The target is an HTH hxlR-type domain-containing protein.

Target sequence: MPVRINLPDACGLGLALSVIGGRWKAVILWELHERPLRFGELRRRLQGISEKVLYEQLREMGRDGVVRREVFEEAVLRVEYSLTPAGTALNDAAHVLAQWGLVHARREGLPVAAE

Starting minibinder: SRAEAARELARLLRVVRRNLPGPAYEEAAADFIFLFERMPLDRARAANRRLRAAIRGAERLSRRELRRRLRRLAEELGREIGFEGNFSSDIEAD

The two are predicted to dock like this:
């Protein structure tokens, strides 16, 4: 889904939605909120996402300052992805919206995804 | 062995870090690690040789030129393994 929801320019909600809009970014925030993950581990949690799409999402979220890529060059070379402080704050806000969504779904008898 | 190739990549990335610190390093290093993990051993070794060549004399290069060399190599390697994602993320101003 395109990120281009036409909310008023410079509106705080519109700005936040421009960062997390689309199918994957809100879910990526949630999967990273507890601890850093490696690319393969994150991809496995996001079933159905291609490597290309996930890598592009992570780079975009890095440009938006909500995801950090940390490189370790020790005995085991690895990259870990995690939330920045801004990403954590955005995830907290998204969680509030998700709770409203669960209440809404119960009121309307809508199906709720398990994950 | 793959472990030896990984140690060589780590060594090369430490040279990059010393000459291209901060976010530019993190971007370049993450790209090479991503590509390395998606190559068979013989190609990973060849990629290490190409990276070594690209950073030869890095201490005498500007950060812009070093970054350009690294970006070009990452793009070449990505095409060779069939990954066409965008490696030109762009803190080009530095």
């Amino acid at each position: 889904m395109p990120v281009r929801i036409n909310l008023p320019d410079a509106c705080g909600l519109g700005l936040a939605l421009s960062v997390i809009g689309g199918r994957w970014k809100a879910v990526i925030l949630w999967e990273l909120h507890e601890r850093p993950l490696r690319f393969g581990e994150l991809r496995r949690r996001l079933q159905g996402i291609s490597e290309k799409v996930l890598y592009e999402q992570l780079r975009e979220m890095g440009r938006d300052g909500v995801v950090r890529r940390e490189v370790f060059e020790e005995a085991v070379l690895r990259v870990e992805y995690s939330l920045t402080p801004a990403g954590t704050a955005l995830n907290d806000a998204a969680h509030v919206l998700a709770q409203w969504g669960l209440v809404h779904a119960r009121r309307e008898g809508l199906p709720v995804a398990a994950e | 062995s793959r472990a030896e190739a990984a140690r060589e990549l780590a060594r090369l990335l430490r040279v990059v870090r010393r000459n291209l610190p901060g976010p530019a390093y993190e971007e370049a290093a993450a790209d090479f690690i991503f590509l390395f993990e998606r190559m068979p051993l013989d190609r990973a070794r060849a990629a290490n040789r190409r990276l070594r060549a690209a950073i030869r004399g890095a201490e005498r290069l500007s950060r812009r030129e070093l970054r350009r060399r690294l970006r070009r190599l990452a793009e070449e390697l990505g095409r060779e393994i069939g990954f066409e994602g965008n490696f030109s993320s762009d803190i080009e101003a530095d």

All the structures and binding effects here are computational predictions, not measurements.

## Positions 33 and 45

Is Ile33Val/Arg45Glu predicted to be beneficial, detrimental or neutral? Neutral, so the starting design remains the running best. Ile33, on binder helix 2, packs against target Val71, Leu77 and Val79. The shorter valine loses Val71 but keeps the other two, which appears to be enough. Position 45 has no lasting target contact either way.

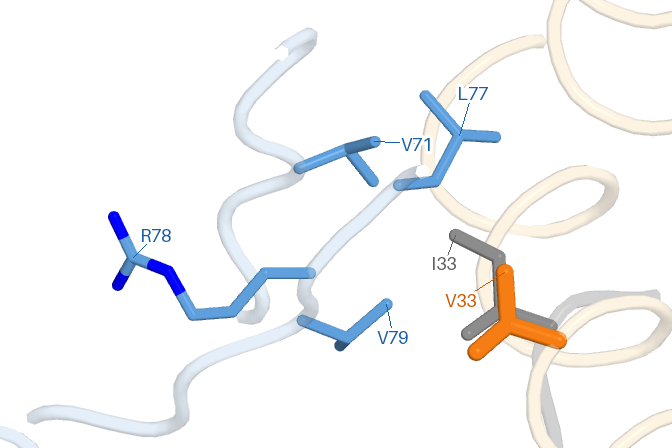
Ile33Val beside target Val71, Leu77 and Val79, with the old side chain gray, the new one orange and target residues blue. Dashes in these pictures mark polar contacts in a single prediction; only those that persist from model to model count as bonds in the text.

## Positions 14 and 30

True or false: Arg14Asn/Ala30Ser costs the binder some predicted binding. False; it holds about level, and the running best stands. Serine, still small, keeps alanine's packing against target Arg69 and Val79 and adds a hydrogen bond to Arg69. Position 14 only grazes target Glu73, before and after.

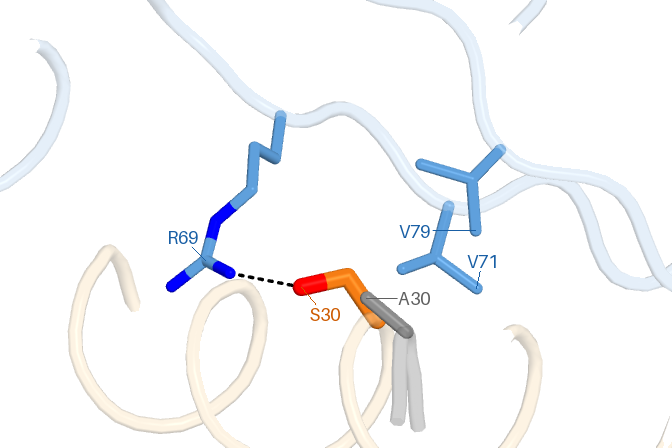
Ala30Ser with target Arg69, Val71 and Val79.

## Helix 2 and position 88

Is Ile33Phe/Phe34Ser/Glu37Gln/Ser88Glu predicted to improve on the running best? No, it is a big step backward, with no reliable binding pose. The variant enlarges position 33, removes the ring that packs against target Phe39 and Tyr55, and neutralizes the partner of target Arg38. Any of these could be responsible.

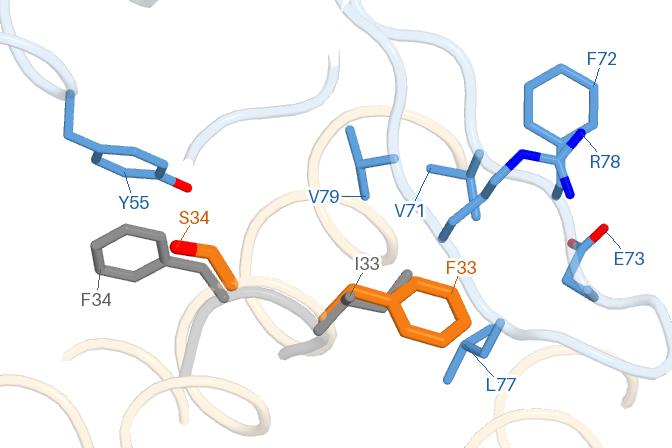
Ile33Phe/Phe34Ser laid onto the earlier design's pose, near target Tyr55, Val71, Leu77 and Val79.

## Helices 1 and 2, and the loops

Would Ala6Glu/Glu26Gln/Glu59Pro/Glu92Asp be expected to raise or lower binding? Raise it, and this becomes the running best. Ala6 hardly reaches target Leu77, whereas the longer glutamate packs against it and hydrogen-bonds to its backbone. Gln26 keeps the hydrogen bond to target Val71's backbone and adds packing. Binder positions 59 and 92 make no steady contact, so the first two mutations are the likelier contributors.

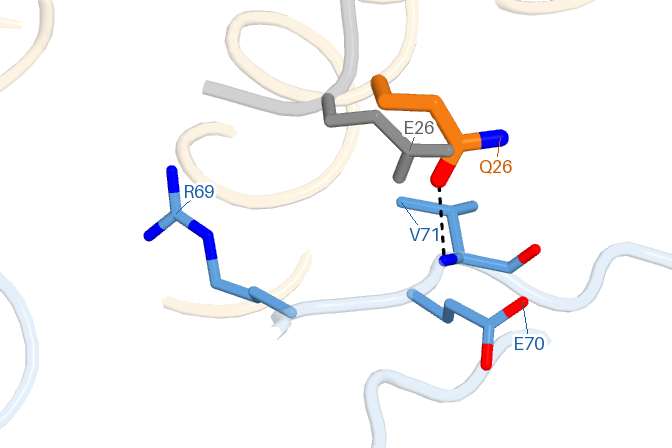
Glu26Gln beside target Arg69, Glu70 and Val71.

## Positions 30 and 34

Imagine the running best with Ala30Val/Phe34Met. How would its predicted affinity compare? It is much lower, and the complex cannot be placed with confidence. Branched valine may crowd target Arg69 and Val79, while flexible methionine may be a poor substitute for a flat ring against target Phe39 and Tyr55.

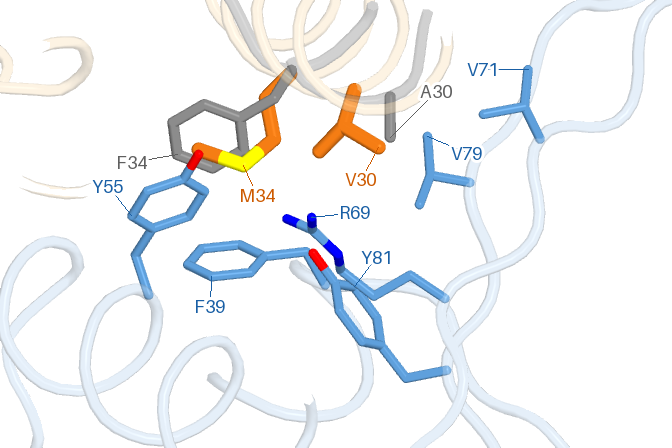
Ala30Val/Phe34Met among target Phe39, Tyr55, Arg69 and Val79.

## Positions 13 and 38

Is Leu13Ala/Arg38Asn deleterious to predicted binding? Yes. Binder Arg38 forms a salt bridge with target Glu51, which the short, neutral asparagine only brushes. Ala13 packs against target Leu77, but binder Glu6 loses its hold on that residue, so the damage could come from either site.

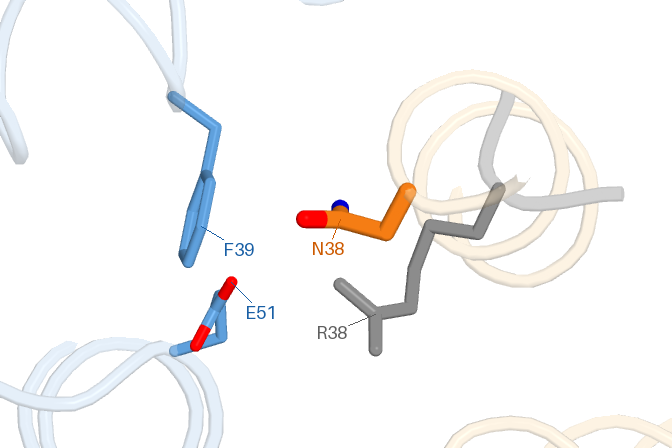
The binder's Arg38Asn with target Phe39 and Glu51.

## Helix 2 and the tail

Would you call Ala30Gln/Phe34Trp/Glu84Leu/Phe87Tyr helpful, harmful or neutral? Very harmful in the prediction, which finds no convincing pose. Positions 30 and 34 both grow, possibly beyond the room available. The binder's tail loop also changes where Glu84 meets target Lys52 and Phe87 meets target Tyr55 and Arg59, so no single culprit emerges.

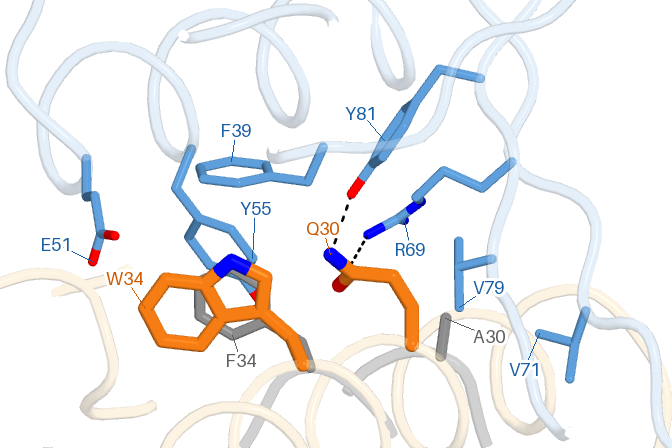
Ala30Gln/Phe34Trp with target Phe39, Tyr55, Arg69 and Val79.

## Positions 33 and 38

True or false: Ile33Trp/Arg38His is expected to weaken binding. True, and severely, leaving no trustworthy pose. Ile33 nestles against target Val71, Leu77, Arg78 and Val79, where tryptophan may simply be too large. Histidine, shorter and mostly uncharged, is also unlikely to preserve the salt bridge to target Glu51.

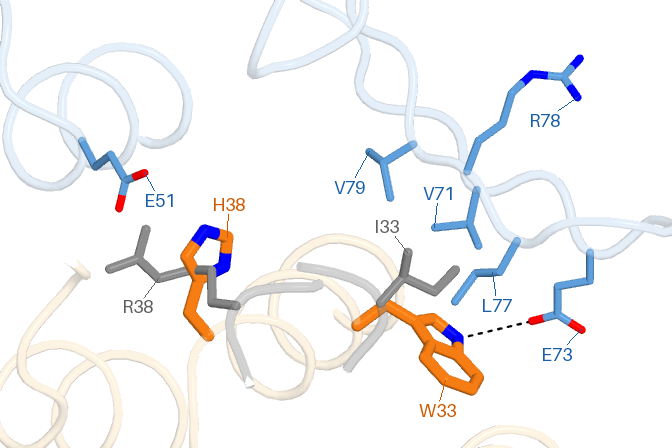
Ile33Trp/Arg38His near target Glu51, Val71, Leu77 and Val79.

## Along helices 1 and 2

Does Leu13Ala/Arg17Gln/Asp31Thr/Phe34Val come out ahead of the running best? No, it is predicted to fall behind. Gln17 gives up the salt bridge to target Glu73. Thr31 trades a salt bridge to target Arg69 for a hydrogen bond and loses target Tyr55. Val34 keeps target Phe39 but exchanges Tyr55 for Val79 and Tyr81. As in the earlier variant containing Leu13Ala, binder Glu6 lets go of target Leu77, hinting that Leu13 helps position helix 1.

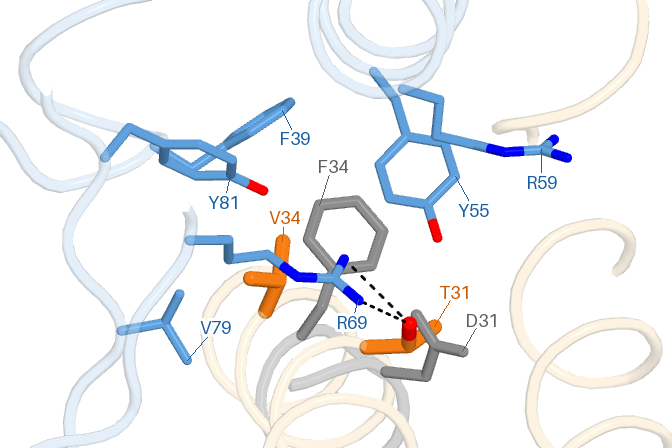
Asp31Thr/Phe34Val with target Phe39, Tyr55, Arg69, Val79 and Tyr81.

## Helix 3

Should Ala47Met/Arg50Gln push predicted binding up or down? Up, giving a new running best. Neither position makes steady contact with the target, so direct interactions don't explain the gain. The tail does rearrange: binder Glu84 and Gly85 gain backbone hydrogen bonds with target Arg59 and Tyr55, respectively, and binder Phe87 moves its packing from Tyr55 to target Leu58. The effect may be indirect.

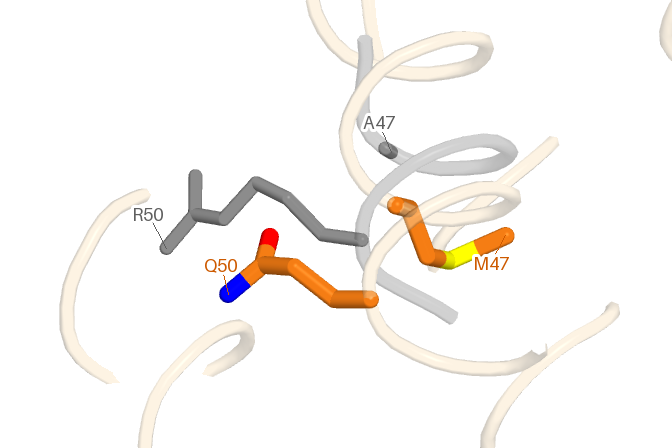
Ala47Met/Arg50Gln, with no target residue close enough to draw.

## Positions 6 and 89

Suppose the running best carries Glu6Ala/Ser89Ala. What happens to its modelled affinity? It drops sharply. Returning to Ala6 removes the packing against target Val76 and Leu77 and the hydrogen bond to Leu77's backbone. Position 89 only skims the target with either side chain, but the tail's newly gained contacts disappear too.

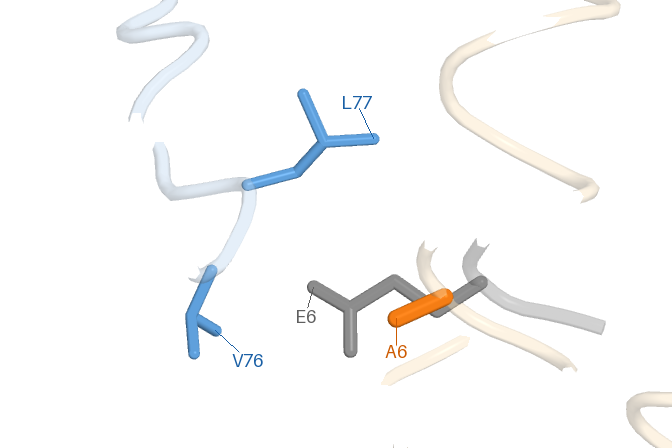
Glu6Ala beside target Val76 and Leu77.

## Positions 29, 30, 37 and 88

Does Ala29Glu/Ala30Glu/Glu37Asp/Ser88Gly hurt predicted binding? Yes, badly. Both new glutamates form salt bridges with target Arg69, and Glu30 also pairs with target Arg59. But the pose shifts, binder Tyr25 loses target Glu73, and binder Gln26 loses its bond to target Val71. The shorter Asp37 no longer reaches target Arg38. New charge pairs apparently cannot make up for the disturbed fit.

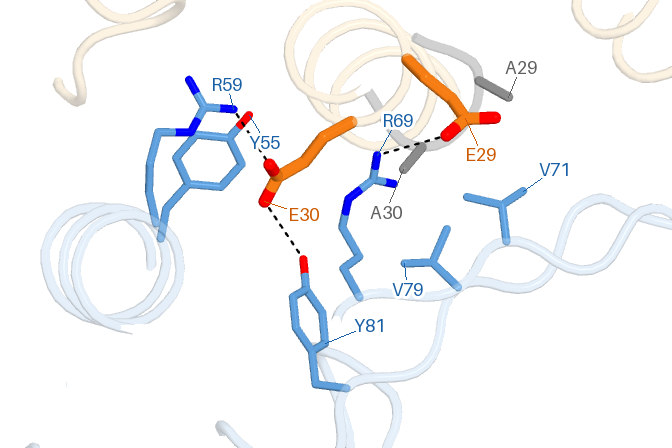
Ala29Glu/Ala30Glu with target Tyr55, Arg59, Arg69 and Val71.

## Positions 84 and 88

Is Glu84Met/Ser88Thr a predicted gain, a loss or neither? A large loss. Glu84's backbone hydrogen bond with target Arg59 disappears, as does position 88's faint contact with target Arg63. Binder Gly85 and Phe87 lose contacts as well, suggesting that these side chains influence how the whole tail lies.

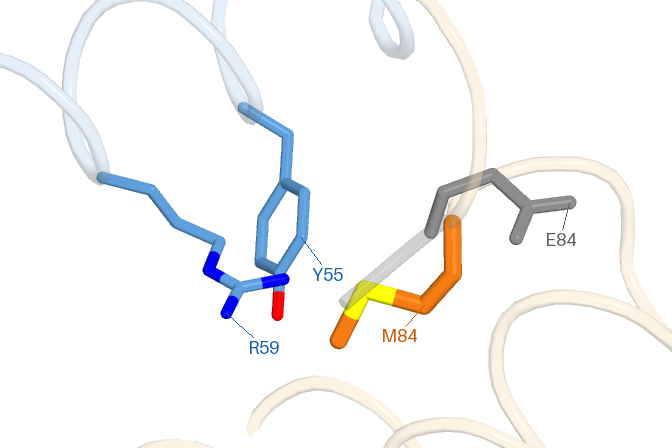
Glu84Met near target Tyr55 and Arg59.

## Positions 6, 9, 38 and 83

True or false: Glu6Leu/Leu9Lys/Arg38Ala/Phe83Leu sacrifices predicted binding. True, a great deal of it, and no dependable pose remains. Leucine's side chain cannot make Glu6's hydrogen bond, and Lys9 brings a charge to hydrophobic target Leu77. The other mutations shrink side chains that rest on target Phe39 (binder Arg38) and on target Glu51 and Tyr55 (binder Phe83). Their separate costs are unknown.

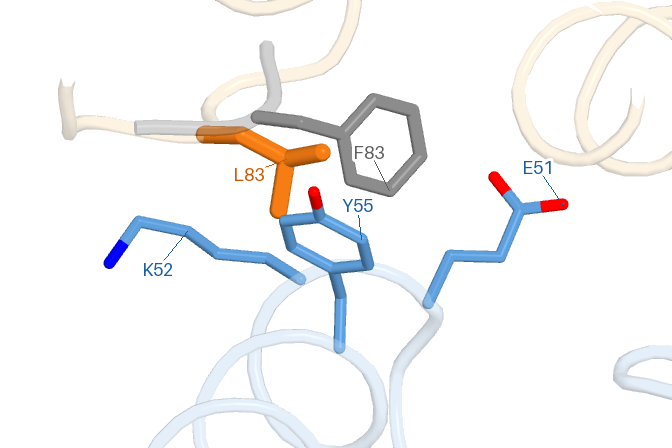
Phe83Leu with target Glu51, Lys52 and Tyr55.

## Positions 26 and 86

Is Gln26Tyr/Asn86Asp expected to beat the running best? No, it falls far short. Tyr26 still packs against target Val71 but loses the hydrogen bond to its backbone. Asp86 loses the backbone hydrogen bond with target Arg63, even though its charge might seem to suit an arginine. Neighboring binder residues Gly85 and Phe87 also shed contacts.

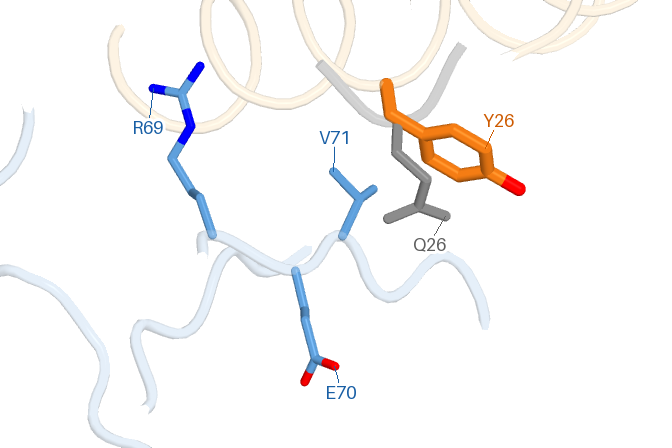
Gln26Tyr beside target Arg69, Glu70 and Val71.

## Positions 75 and 89

Would Glu75Arg/Ser89Ala strengthen or weaken predicted binding? Strengthen it, and the variant takes over as the running best. Ala89 packs against target Arg63, which serine only grazed, while position 75, on helix 4, has no steady contact. Binder Glu37 gains a hydrogen bond to target Val79's backbone, though binder Gln26 loses its bond to target Val71. Ser89Ala also appeared in the much poorer variant with Glu6Ala, so its value may depend on its company.

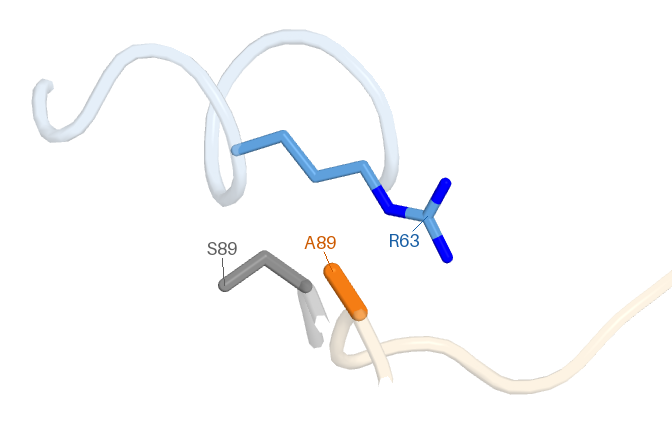
Ser89Ala beside target Arg63.

## Positions 27 and 85

Picture the running best with Glu27His/Gly85Asp. How does its computed affinity compare? It is far lower. Position 27 only brushes target Arg69 either way, which points toward position 85. Asp85 loses glycine's backbone hydrogen bond with target Tyr55, and binder Phe87 loses its own. Glycine may allow a backbone shape that aspartate disfavors.

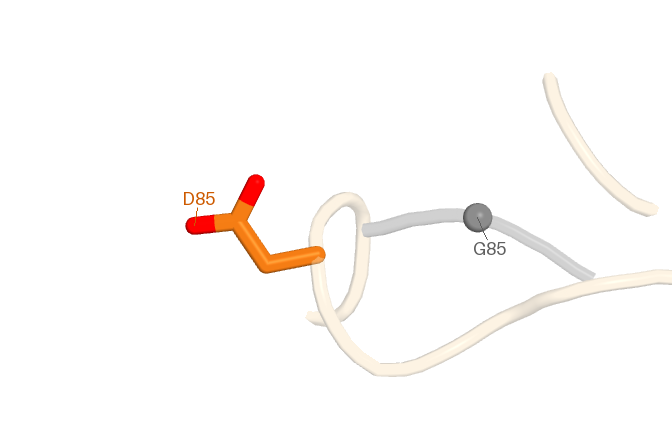
Gly85Asp, with the old binder laid onto the new pose and no target residue close enough to draw.

## What this target wants

The best design overall combines Ala6Glu/Glu26Gln/Glu59Pro/Glu92Asp, Ala47Met/Arg50Gln and Glu75Arg/Ser89Ala. It is predicted to bind far better than the starting design, with a confidently modelled interface.

Final sequence: SRAEAERELARLLRVVRRNLPGPAYQEAAADFIFLFERMPLDRARAMNRQLRAAIRGAPRLSRRELRRRLRRLARELGREIGFEGNFSADIDAD

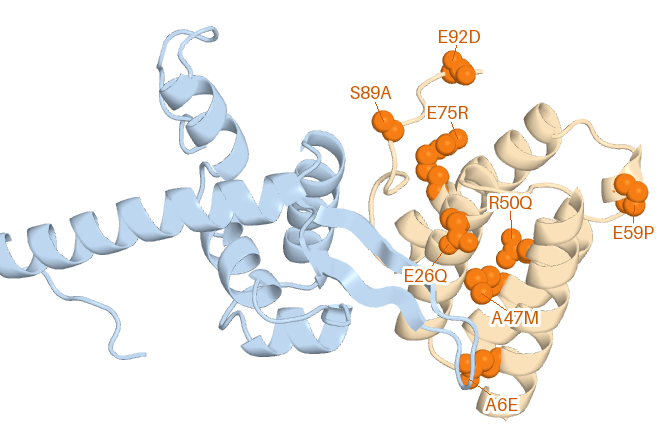
The final complex, with the target pale blue, the binder pale orange and side chains that differ from the start as orange spheres.

Since mutations always came in groups, the preferences at single positions are inferences.

On binder helix 1, the predictions favor Glu6 bonding to target Leu77's backbone, with Leu9 and Ala10 packing against that residue and Leu13 retained nearby. Binder Arg17 and Tyr25 hold target Glu73.

On helix 2, they favor small residues at 29 and 30, isoleucine or valine at 33, and phenylalanine at 34 against target Phe39 and Tyr55. Around this core, binder Asp31, Glu37 and Arg38 pair with target Arg69, Arg38 and Glu51, respectively.

In the tail, they favor Phe83 against target Glu51 and Tyr55, Phe87 against target Leu58 and Arg59, and an intact Glu84, Gly85 and Asn86, which seem to set up backbone hydrogen bonds to the target helix. Ala89 fits against target Arg63.

The predictions argue against bulk at binder positions 30 and 33, replacing Phe34, removing established salt bridges, and adding charge pairs at the expense of fit.